Biochemist: How does a small protein cover exposed leucines and valines while accommodating the charged side chains scattered among them? That is the problem on this mostly helical surface of a bacterial MarR family transcriptional regulator.

The target is: MKSHLMLSRKILAEAAKIGLTAGQPKVLDFLRVHEEADQKTIASYCEIEQATAGSILLRMEKAGLIVRRQHEGNRRSLFVSLTDKGKEAARQTELIFRQAEEPVAAVLTEEEQEMLKELLIKVNNAISDHTS

The starting minibinder, 64 residues long, is: SSSESAEEVIREAREFVKFLVKKYGKEKVREIGEIGISFYKEFGKSSKLYPIGIVLLSFVDEQN

The predicted pose of the binder on its target:
Amino acid sequence: MKSHLMLSRKILAEAAKIGLTAGQPKVLDFLRVHEEADQKTIASYCEIEQATAGSILLRMEKAGLIVRRQHEGNRRSLFVSLTDKGKEAARQTELIFRQAEEPVAAVLTEEEQEMLKELLIKVNNAISDHTS
Amino acid sequence: SSSESAEEVIREAREFVKFLVKKYGKEKVREIGEIGISFYKEFGKSSKLYPIGIVLLSFVDEQN
């Protein structure tokens, strides 16, 4: 079994101990950073189908992790944000992620990690910039 | 625009990943890269492993 599959299973098992199921950690992390988003945006960020995103959000709402509200003028869009319970779950999820990723990152030196981060930024900028 | 051309930046990234492959071995570099992509898919761009995974996997199998 590949190491990344075993690590992902361990992370999801830790998330399950705080009541989260697959897909919910990524939604929590997104909303922690972006504060509010509609379902279409969440589905796009998570790279999942609308129906799957709807099911995940329904469960999160029932668990008290999110609230959904309509904005004036948006008849069919519901905007999602974290409750206080959801913010705490997002914080706990972030700690789980950091604890799991640190040993993997630490195989590389800090200088090597920073260089890879800088190179990604440079590559993305160079690709976007050179064609207009 | 930027201070470096796209070709220069890609060459820099390729050479750096070649250095890492020599230092750690191709299979270890690939493993780290795959874990980074898995973290991104599960946990989003906030992961520190995301840039690591993208760059490593983009160049780990470069031929001489």

Structural biologist: All structures and outcomes here are computed, and none has been confirmed by experiment. Mutations are always in the binder. Each variant is compared with the parent sequence, the best design so far, and replaces it only if the predicted effect is positive.

Biochemist: Take S38E with K45E. Binder Ser38 touches target His4 and hydrogen-bonds to Ser8, while Lys45 bonds through its backbone to target Tyr45. What happens?

Structural biologist: The predicted effect is positive, and both mutations carry forward. Glu38 keeps only the His4 contact, while Glu45 retains the backbone bond and also rests against target Tyr45. That packing or the added negative charge may help, but neither mutation is isolated.

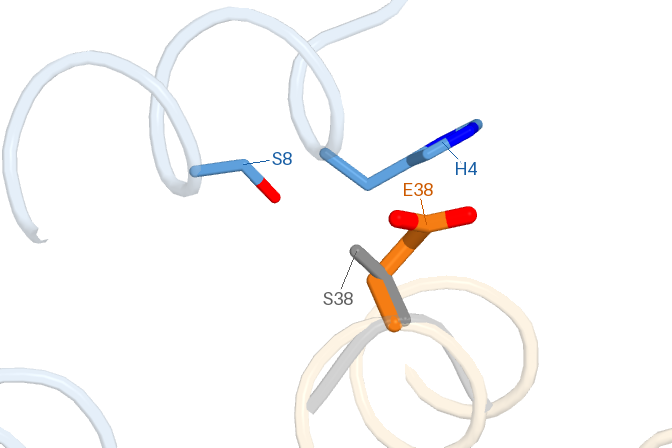
S38E beside target His4 and Ser8, with the old side chain gray, the new one orange and target residues blue. Each close-up shows one of several predicted models, with close polar atoms joined by dashes; the text counts only contacts that most of the models share.

Biochemist: What about E31Q with E45F? Binder Glu31 hydrogen-bonds to target Ser3, and Glu45 lies against target Tyr45.

Structural biologist: The predicted effect is neutral. Gln31 preserves the bond, while Phe45 moves to target Glu94, Phe97, Arg98 and Glu101, perhaps trading one set of contacts for a comparable one.

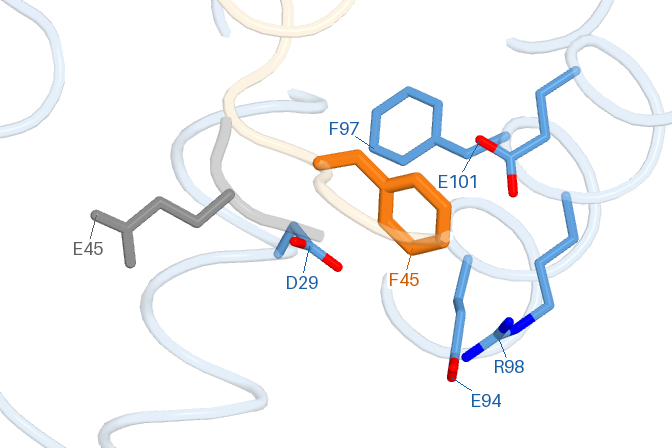
E45F near target Glu94, Phe97, Arg98 and Glu101, with the old binder overlaid on the new pose.

Biochemist: And Y24I with E38D? Binder Tyr24 contacts target Val107, Leu108 and Glu112, hydrogen-bonding to Glu112 and the Val107 backbone. Glu38 touches target His4.

Structural biologist: The prediction hardly moves. Asp38 still reaches His4, while Ile24 merely grazes Val107 and Leu108, suggesting that the tyrosine's hydrogen bonds are dispensable.

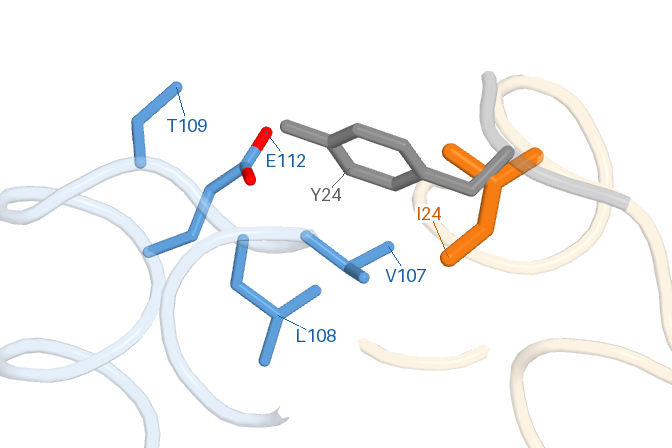
Y24I beside target Val107, Leu108 and Glu112.

Biochemist: Binder Phe19 only brushes target Glu112, and Glu34 leans on target His4. What do F19K and E34Q do?

Structural biologist: Their predicted effect is negligible. Neither new residue holds a steady target contact, so both positions seem peripheral.

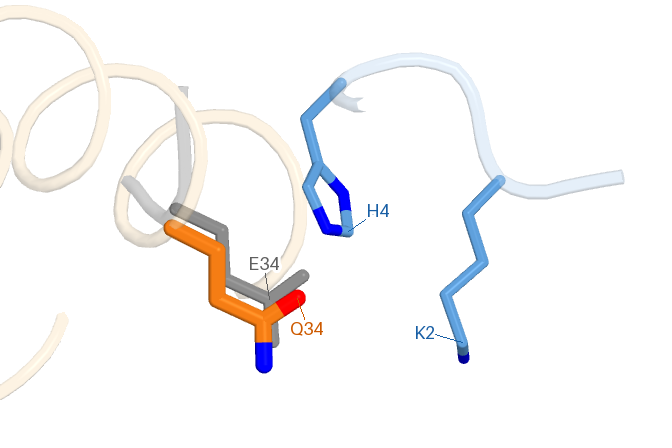
E34Q near target Lys2 and His4.

Biochemist: How about S46N with P51L? Ser46, in the binder's loop, hydrogen-bonds to target Asp29, and Pro51, in its third helix, skims target Leu120.

Structural biologist: The predicted effect is negative. Asn46 keeps the bond and Leu51 settles against Leu120, so these contacts don't explain it. Serine or proline may better suit the local backbone.

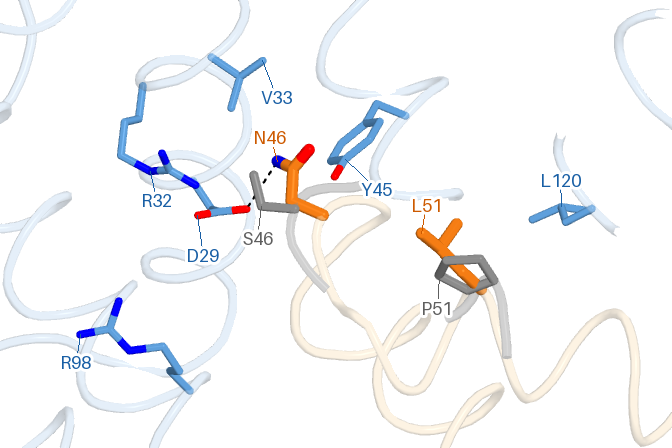
S46N and P51L with target Asp29, Arg32 and Leu120.

Biochemist: Consider Y24W, E31D and I35Y. Binder Tyr24 bonds to target Val107 and Glu112, Glu31 bonds to target Ser3, and Ile35 sits against target His4 and Val104.

Structural biologist: The prediction is strongly negative. The binder cannot be placed reliably, leaving its new contacts unknown. Larger rings might crowd the interface, but no single mutation can be blamed.

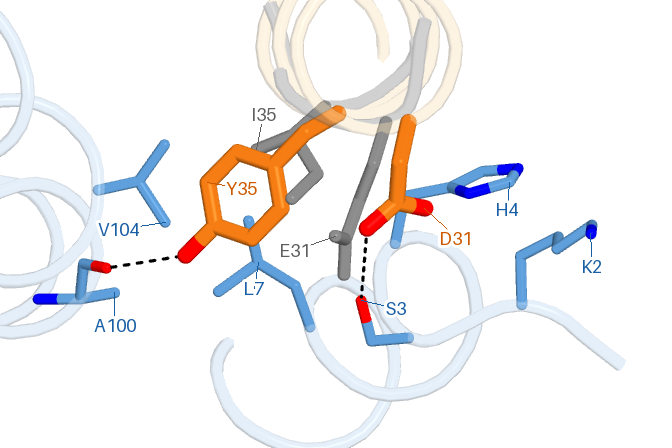
I35Y and E31D with target Ser3, His4 and Val104.

Biochemist: What of E42L with K48L? Binder Glu42 touches target Phe97. Lys48 contacts target Glu101 and Ala105 and forms a salt bridge with Glu102.

Structural biologist: This pair has a positive predicted effect and joins the parent sequence. Leu42 spans target Ser8, Leu12 and Phe97. Leu48 gives up the salt bridge but keeps the Ala105 contact and a backbone bond to Glu101. Leucine plausibly suits these partly nonpolar patches because burying it strips no water from a charge.

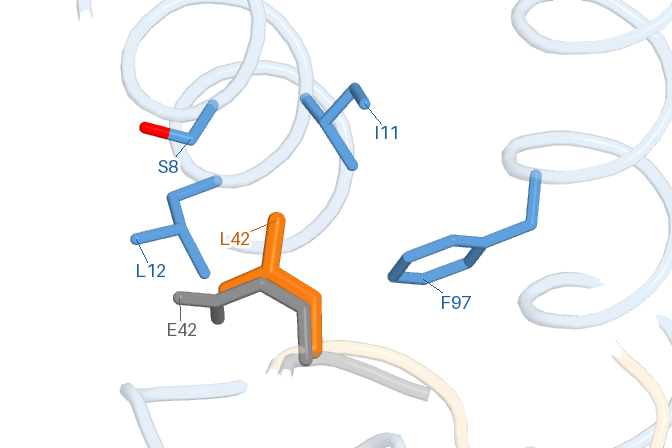
E42L among target Ser8, Ile11, Leu12 and Phe97.

Biochemist: And K23N with Y24K? Binder Lys23 pairs with target Glu112, alongside Tyr24's bonds to Glu112 and Val107.

Structural biologist: No appreciable change is predicted. Asn23 loses steady contact, but Lys24 takes over the salt bridge and bonds to the Val107 backbone, which may compensate.

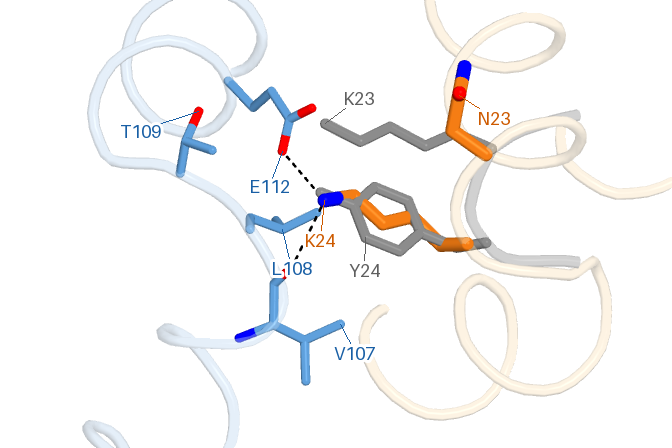
Y24K and K23N near target Val107 and Glu112.

Biochemist: Binder Phe43 lies against target Asp29, Thr93, Glu94 and Phe97, while Glu45 now bonds to target His34 and Tyr45. What follows from F43Y with E45K?

Structural biologist: Together they are neutral in the prediction. Tyr43 adds a hydrogen bond to Asp29 and touches target Pro25, while Lys45 keeps Tyr45 but loses His34. These changes may offset each other, or both may matter little.

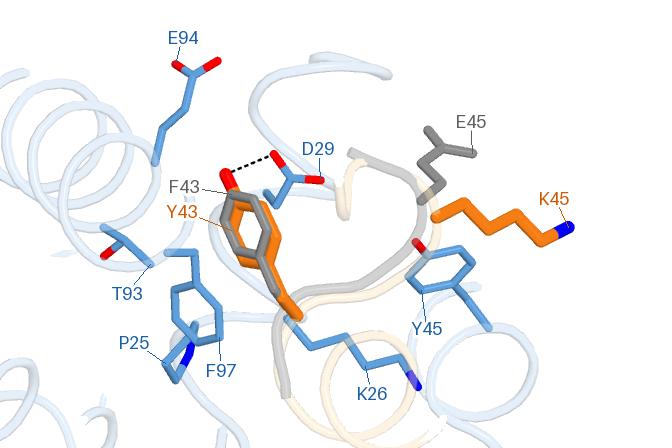
F43Y and E45K with target Pro25, Asp29, Tyr45 and Phe97.

Biochemist: What about F16Y with Y24N? Binder Phe16 covers target Glu112, Met115, Leu116 and Leu119, and Tyr24 bonds to target Val107 and Glu112.

Structural biologist: The predicted effect is again neutral. Tyr16 covers the same residues, probably because the ring is preserved, while Asn24 scarcely reaches the target. Position 24 appears fairly tolerant.

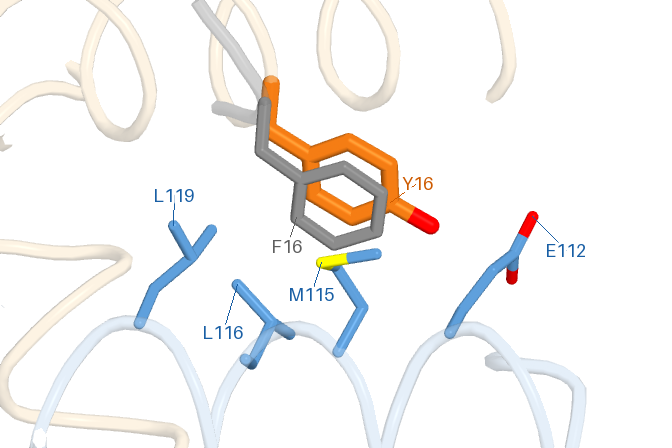
F16Y against target Glu112, Met115, Leu116 and Leu119.

Biochemist: Suppose F16Y, F39M and F43Y come together. Binder Phe16 and Phe43 sit as just described, and Phe39 contacts target Leu7, Ile11, Phe97, Ala100 and Glu101.

Structural biologist: Here the predicted effect is positive, and all three are kept. Met39 retains those partners except Ala100, Tyr43 hydrogen-bonds to target Asp29, and Tyr16 holds its patch. Both tyrosines appear in earlier neutral variants, hinting that flexible methionine fits better, though the combination could be what matters.

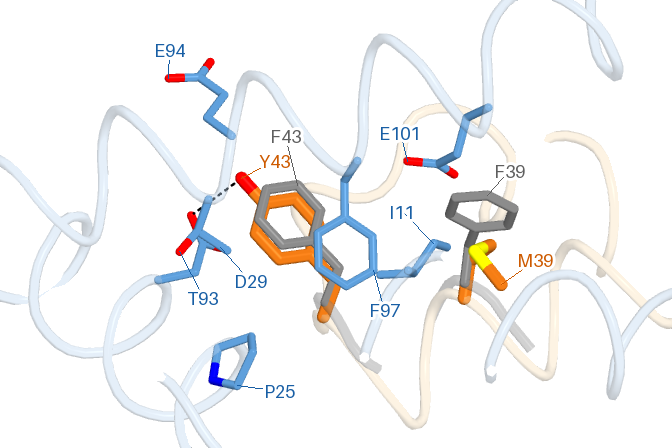
F43Y and F39M with target Ile11, Asp29, Phe97 and Glu101.

Biochemist: How do L20Y, K28R and I52K fare? Binder Leu20 touches target Glu112 and Leu116, Lys28 meets target Val107, and Ile52 contacts target Gln113, Leu116 and Lys117.

Structural biologist: They have a large negative predicted effect. Tyr20 adds a bond to the Glu112 backbone and Arg28 stays on Val107, but Lys52 loses Lys117, and binder Tyr16 loses Glu112 and Leu116. A charge against Leu116, or crowding by Tyr20, could be responsible.

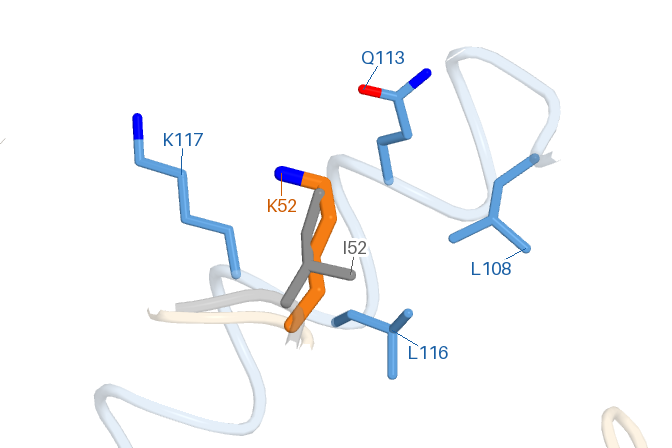
I52K among target Leu108, Gln113, Leu116 and Lys117.

Biochemist: And E38Y with S47R? Binder Glu38 rests on target His4 and Ser8, and Ser47 hydrogen-bonds to target Glu101.

Structural biologist: The predicted effect is sharply negative. Arg47 forms salt bridges with target Asp29 and Glu101 but approaches the target's positively charged Arg32, while Tyr38 keeps only His4. Repulsion or added bulk may outweigh the new ion pairs.

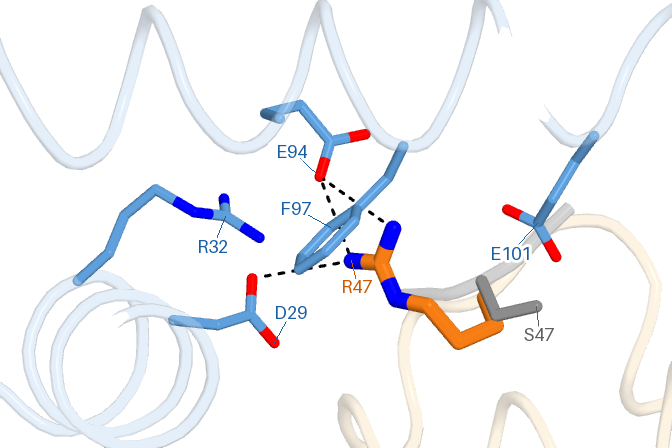
S47R near target Asp29, Arg32, Phe97 and Glu101.

Biochemist: M39F and L48K restore two starting residues. Binder Met39 touches target Leu7, Ile11, Phe97 and Glu101, and Leu48 lies along target Glu101, Glu102 and Ala105. What results?

Structural biologist: A negative effect is predicted. Phe39 regains target Ala100, and Lys48 recovers the Glu102 salt bridge but loses leucine's packing. This suggests that Met39, Leu48 or both contribute, without separating them.

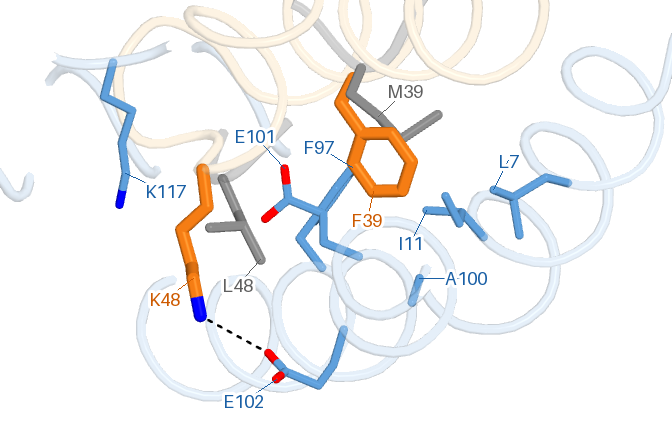
M39F and L48K with target Leu7, Ile11, Phe97 and Glu102.

Biochemist: Take A13T, L42S and Y43R. Binder Ala13 touches target Leu119, Leu42 meets target Ser8 and Phe97, and Tyr43 contacts target Asp29, Thr93 and Phe97.

Structural biologist: The prediction turns strongly negative. Thr13 keeps Leu119, but Ser42 hardly reaches the target. Arg43 pairs with target Asp29, Glu94 and Glu101, yet sits close to Arg32. Lost nonpolar coverage and charge repulsion are both plausible causes.

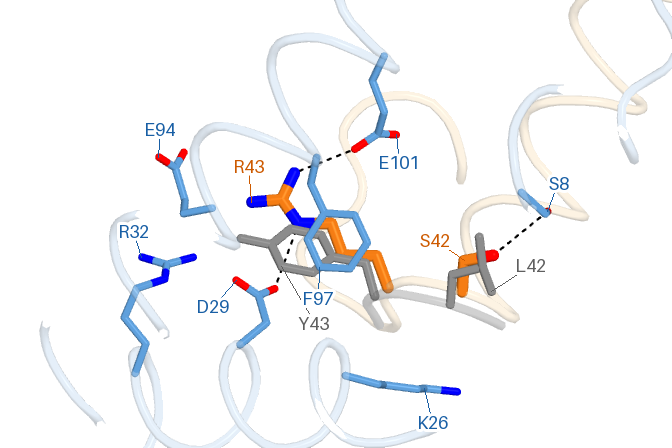
Y43R and L42S with target Ser8, Asp29, Arg32 and Phe97.

Biochemist: What about V9A with E45K? Binder Val9 touches target Lys122 and Val123, and Glu45 contacts target Tyr45.

Structural biologist: The predicted effect is negligible. Both replacements keep those partners. Alanine apparently suffices at position 9, and the hydrogen bond at 45 uses the backbone, which may explain why either charge fits.

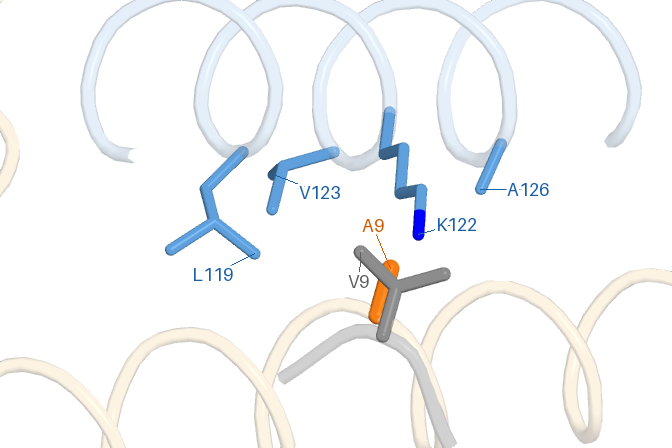
V9A beside target Lys122 and Val123.

Biochemist: And E12W with P51W? Binder Glu12 touches target Leu119 and pairs with Lys122, while Pro51 grazes target Lys117 and Leu120.

Structural biologist: This variant's predicted effect is markedly negative. Trp12 covers target Met115, Leu119 and Lys122 without the salt bridge, and Trp51 meets Leu120. Binder Ile35 also loses target Val104. The missing ion pair or poorly accommodated rings may account for it.

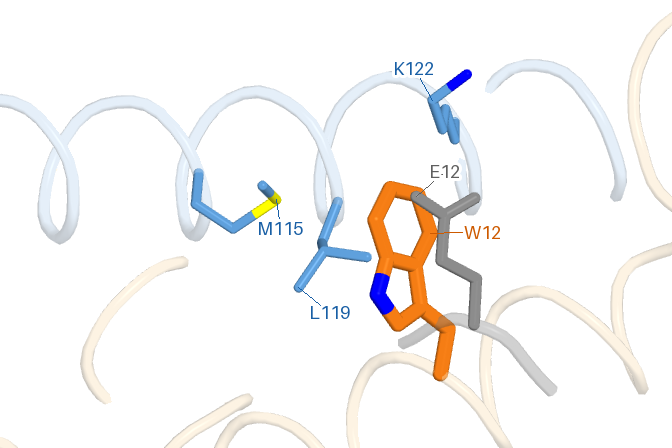
E12W beside target Met115, Leu119 and Lys122.

Biochemist: Binder Gly44 lightly contacts target Lys26 and Tyr45, while Leu49 sits on target Glu101, Val104 and Ala105, with a backbone bond to Glu101. What do G44F and L49R do?

Structural biologist: The predicted effect is large and negative. Phe44 presses against Lys26 and Tyr45, but Arg49 only skims Glu101, and binder Glu45 loses Tyr45. Arginine probably suits the nonpolar patch poorly, and replacing glycine may distort the loop.

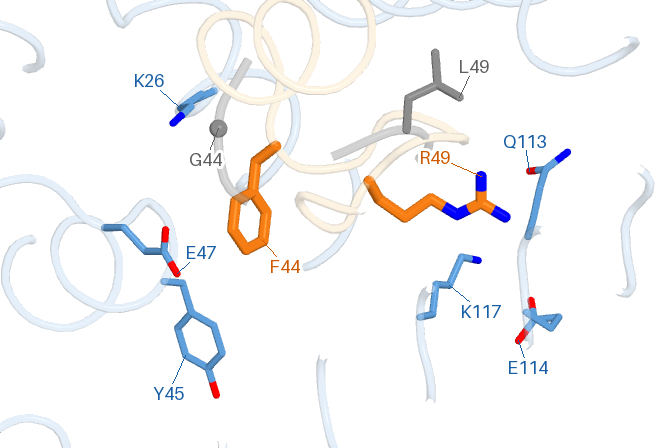
L49R and G44F with target Lys26, Tyr45, Gln113 and Lys117, with the old binder overlaid on the new pose.

Biochemist: How about Y24H with I52Y? Binder Tyr24 bonds to target Val107 and Glu112, and Ile52 touches target Gln113, Leu116 and Lys117.

Structural biologist: The predicted effect is negative. His24 keeps only the Glu112 hydrogen bond, while Tyr52 adds target Leu108 and a bond to Gln113. Since position 24 tolerates several replacements, bulk at 52 is the likelier cause, though unproven.

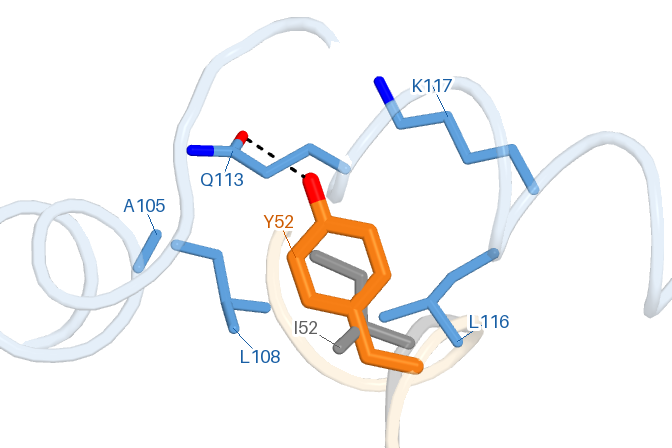
I52Y among target Leu108, Gln113, Leu116 and Lys117.

Biochemist: Which design is best overall?

Structural biologist: The one carrying F16Y, S38E, F39M, E42L, F43Y, K45E and K48L. It is predicted to be far better than the start, with a confidently modelled interface.

Its sequence is: SSSESAEEVIREAREYVKFLVKKYGKEKVREIGEIGIEMYKLYGESSLLYPIGIVLLSFVDEQN

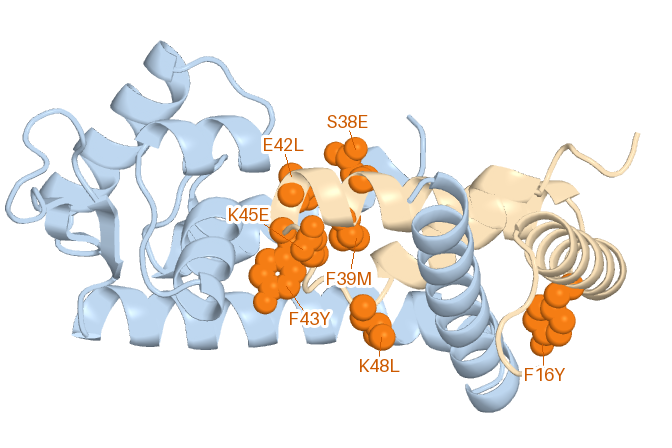
The final complex, with the target pale blue, the binder pale orange and side chains that differ from the start as orange spheres.

Biochemist: So what does this target want from a binder?

Structural biologist: The predictions favor closely fitting nonpolar side chains with polar bonds alongside. On the binder's first helix, an aromatic ring at 16 and Leu20 cover the region around target Leu116, while Glu12 pairs with target Lys122. On the second, Met39, Leu42 and Tyr43 surround target Phe97, with the tyrosine bonding to Asp29. In the loop, small Ser46 and Ser47 bond to target Asp29 and Glu101. Binder Leu48 and Leu49 cover target Ala105, and Ile52 meets target Leu116.

Binder positions 19, 24, 34 and 45 allow some variety. Although the mutations come in groups, which blurs individual blame, the predictions disfavor arginine at 43 or 47 near target Arg32, positive charge at 49 or 52, a small polar residue at 42, and extra bulk at 35, 44, 51 or 52. They favor preserving nonpolar coverage over trading it for more salt bridges.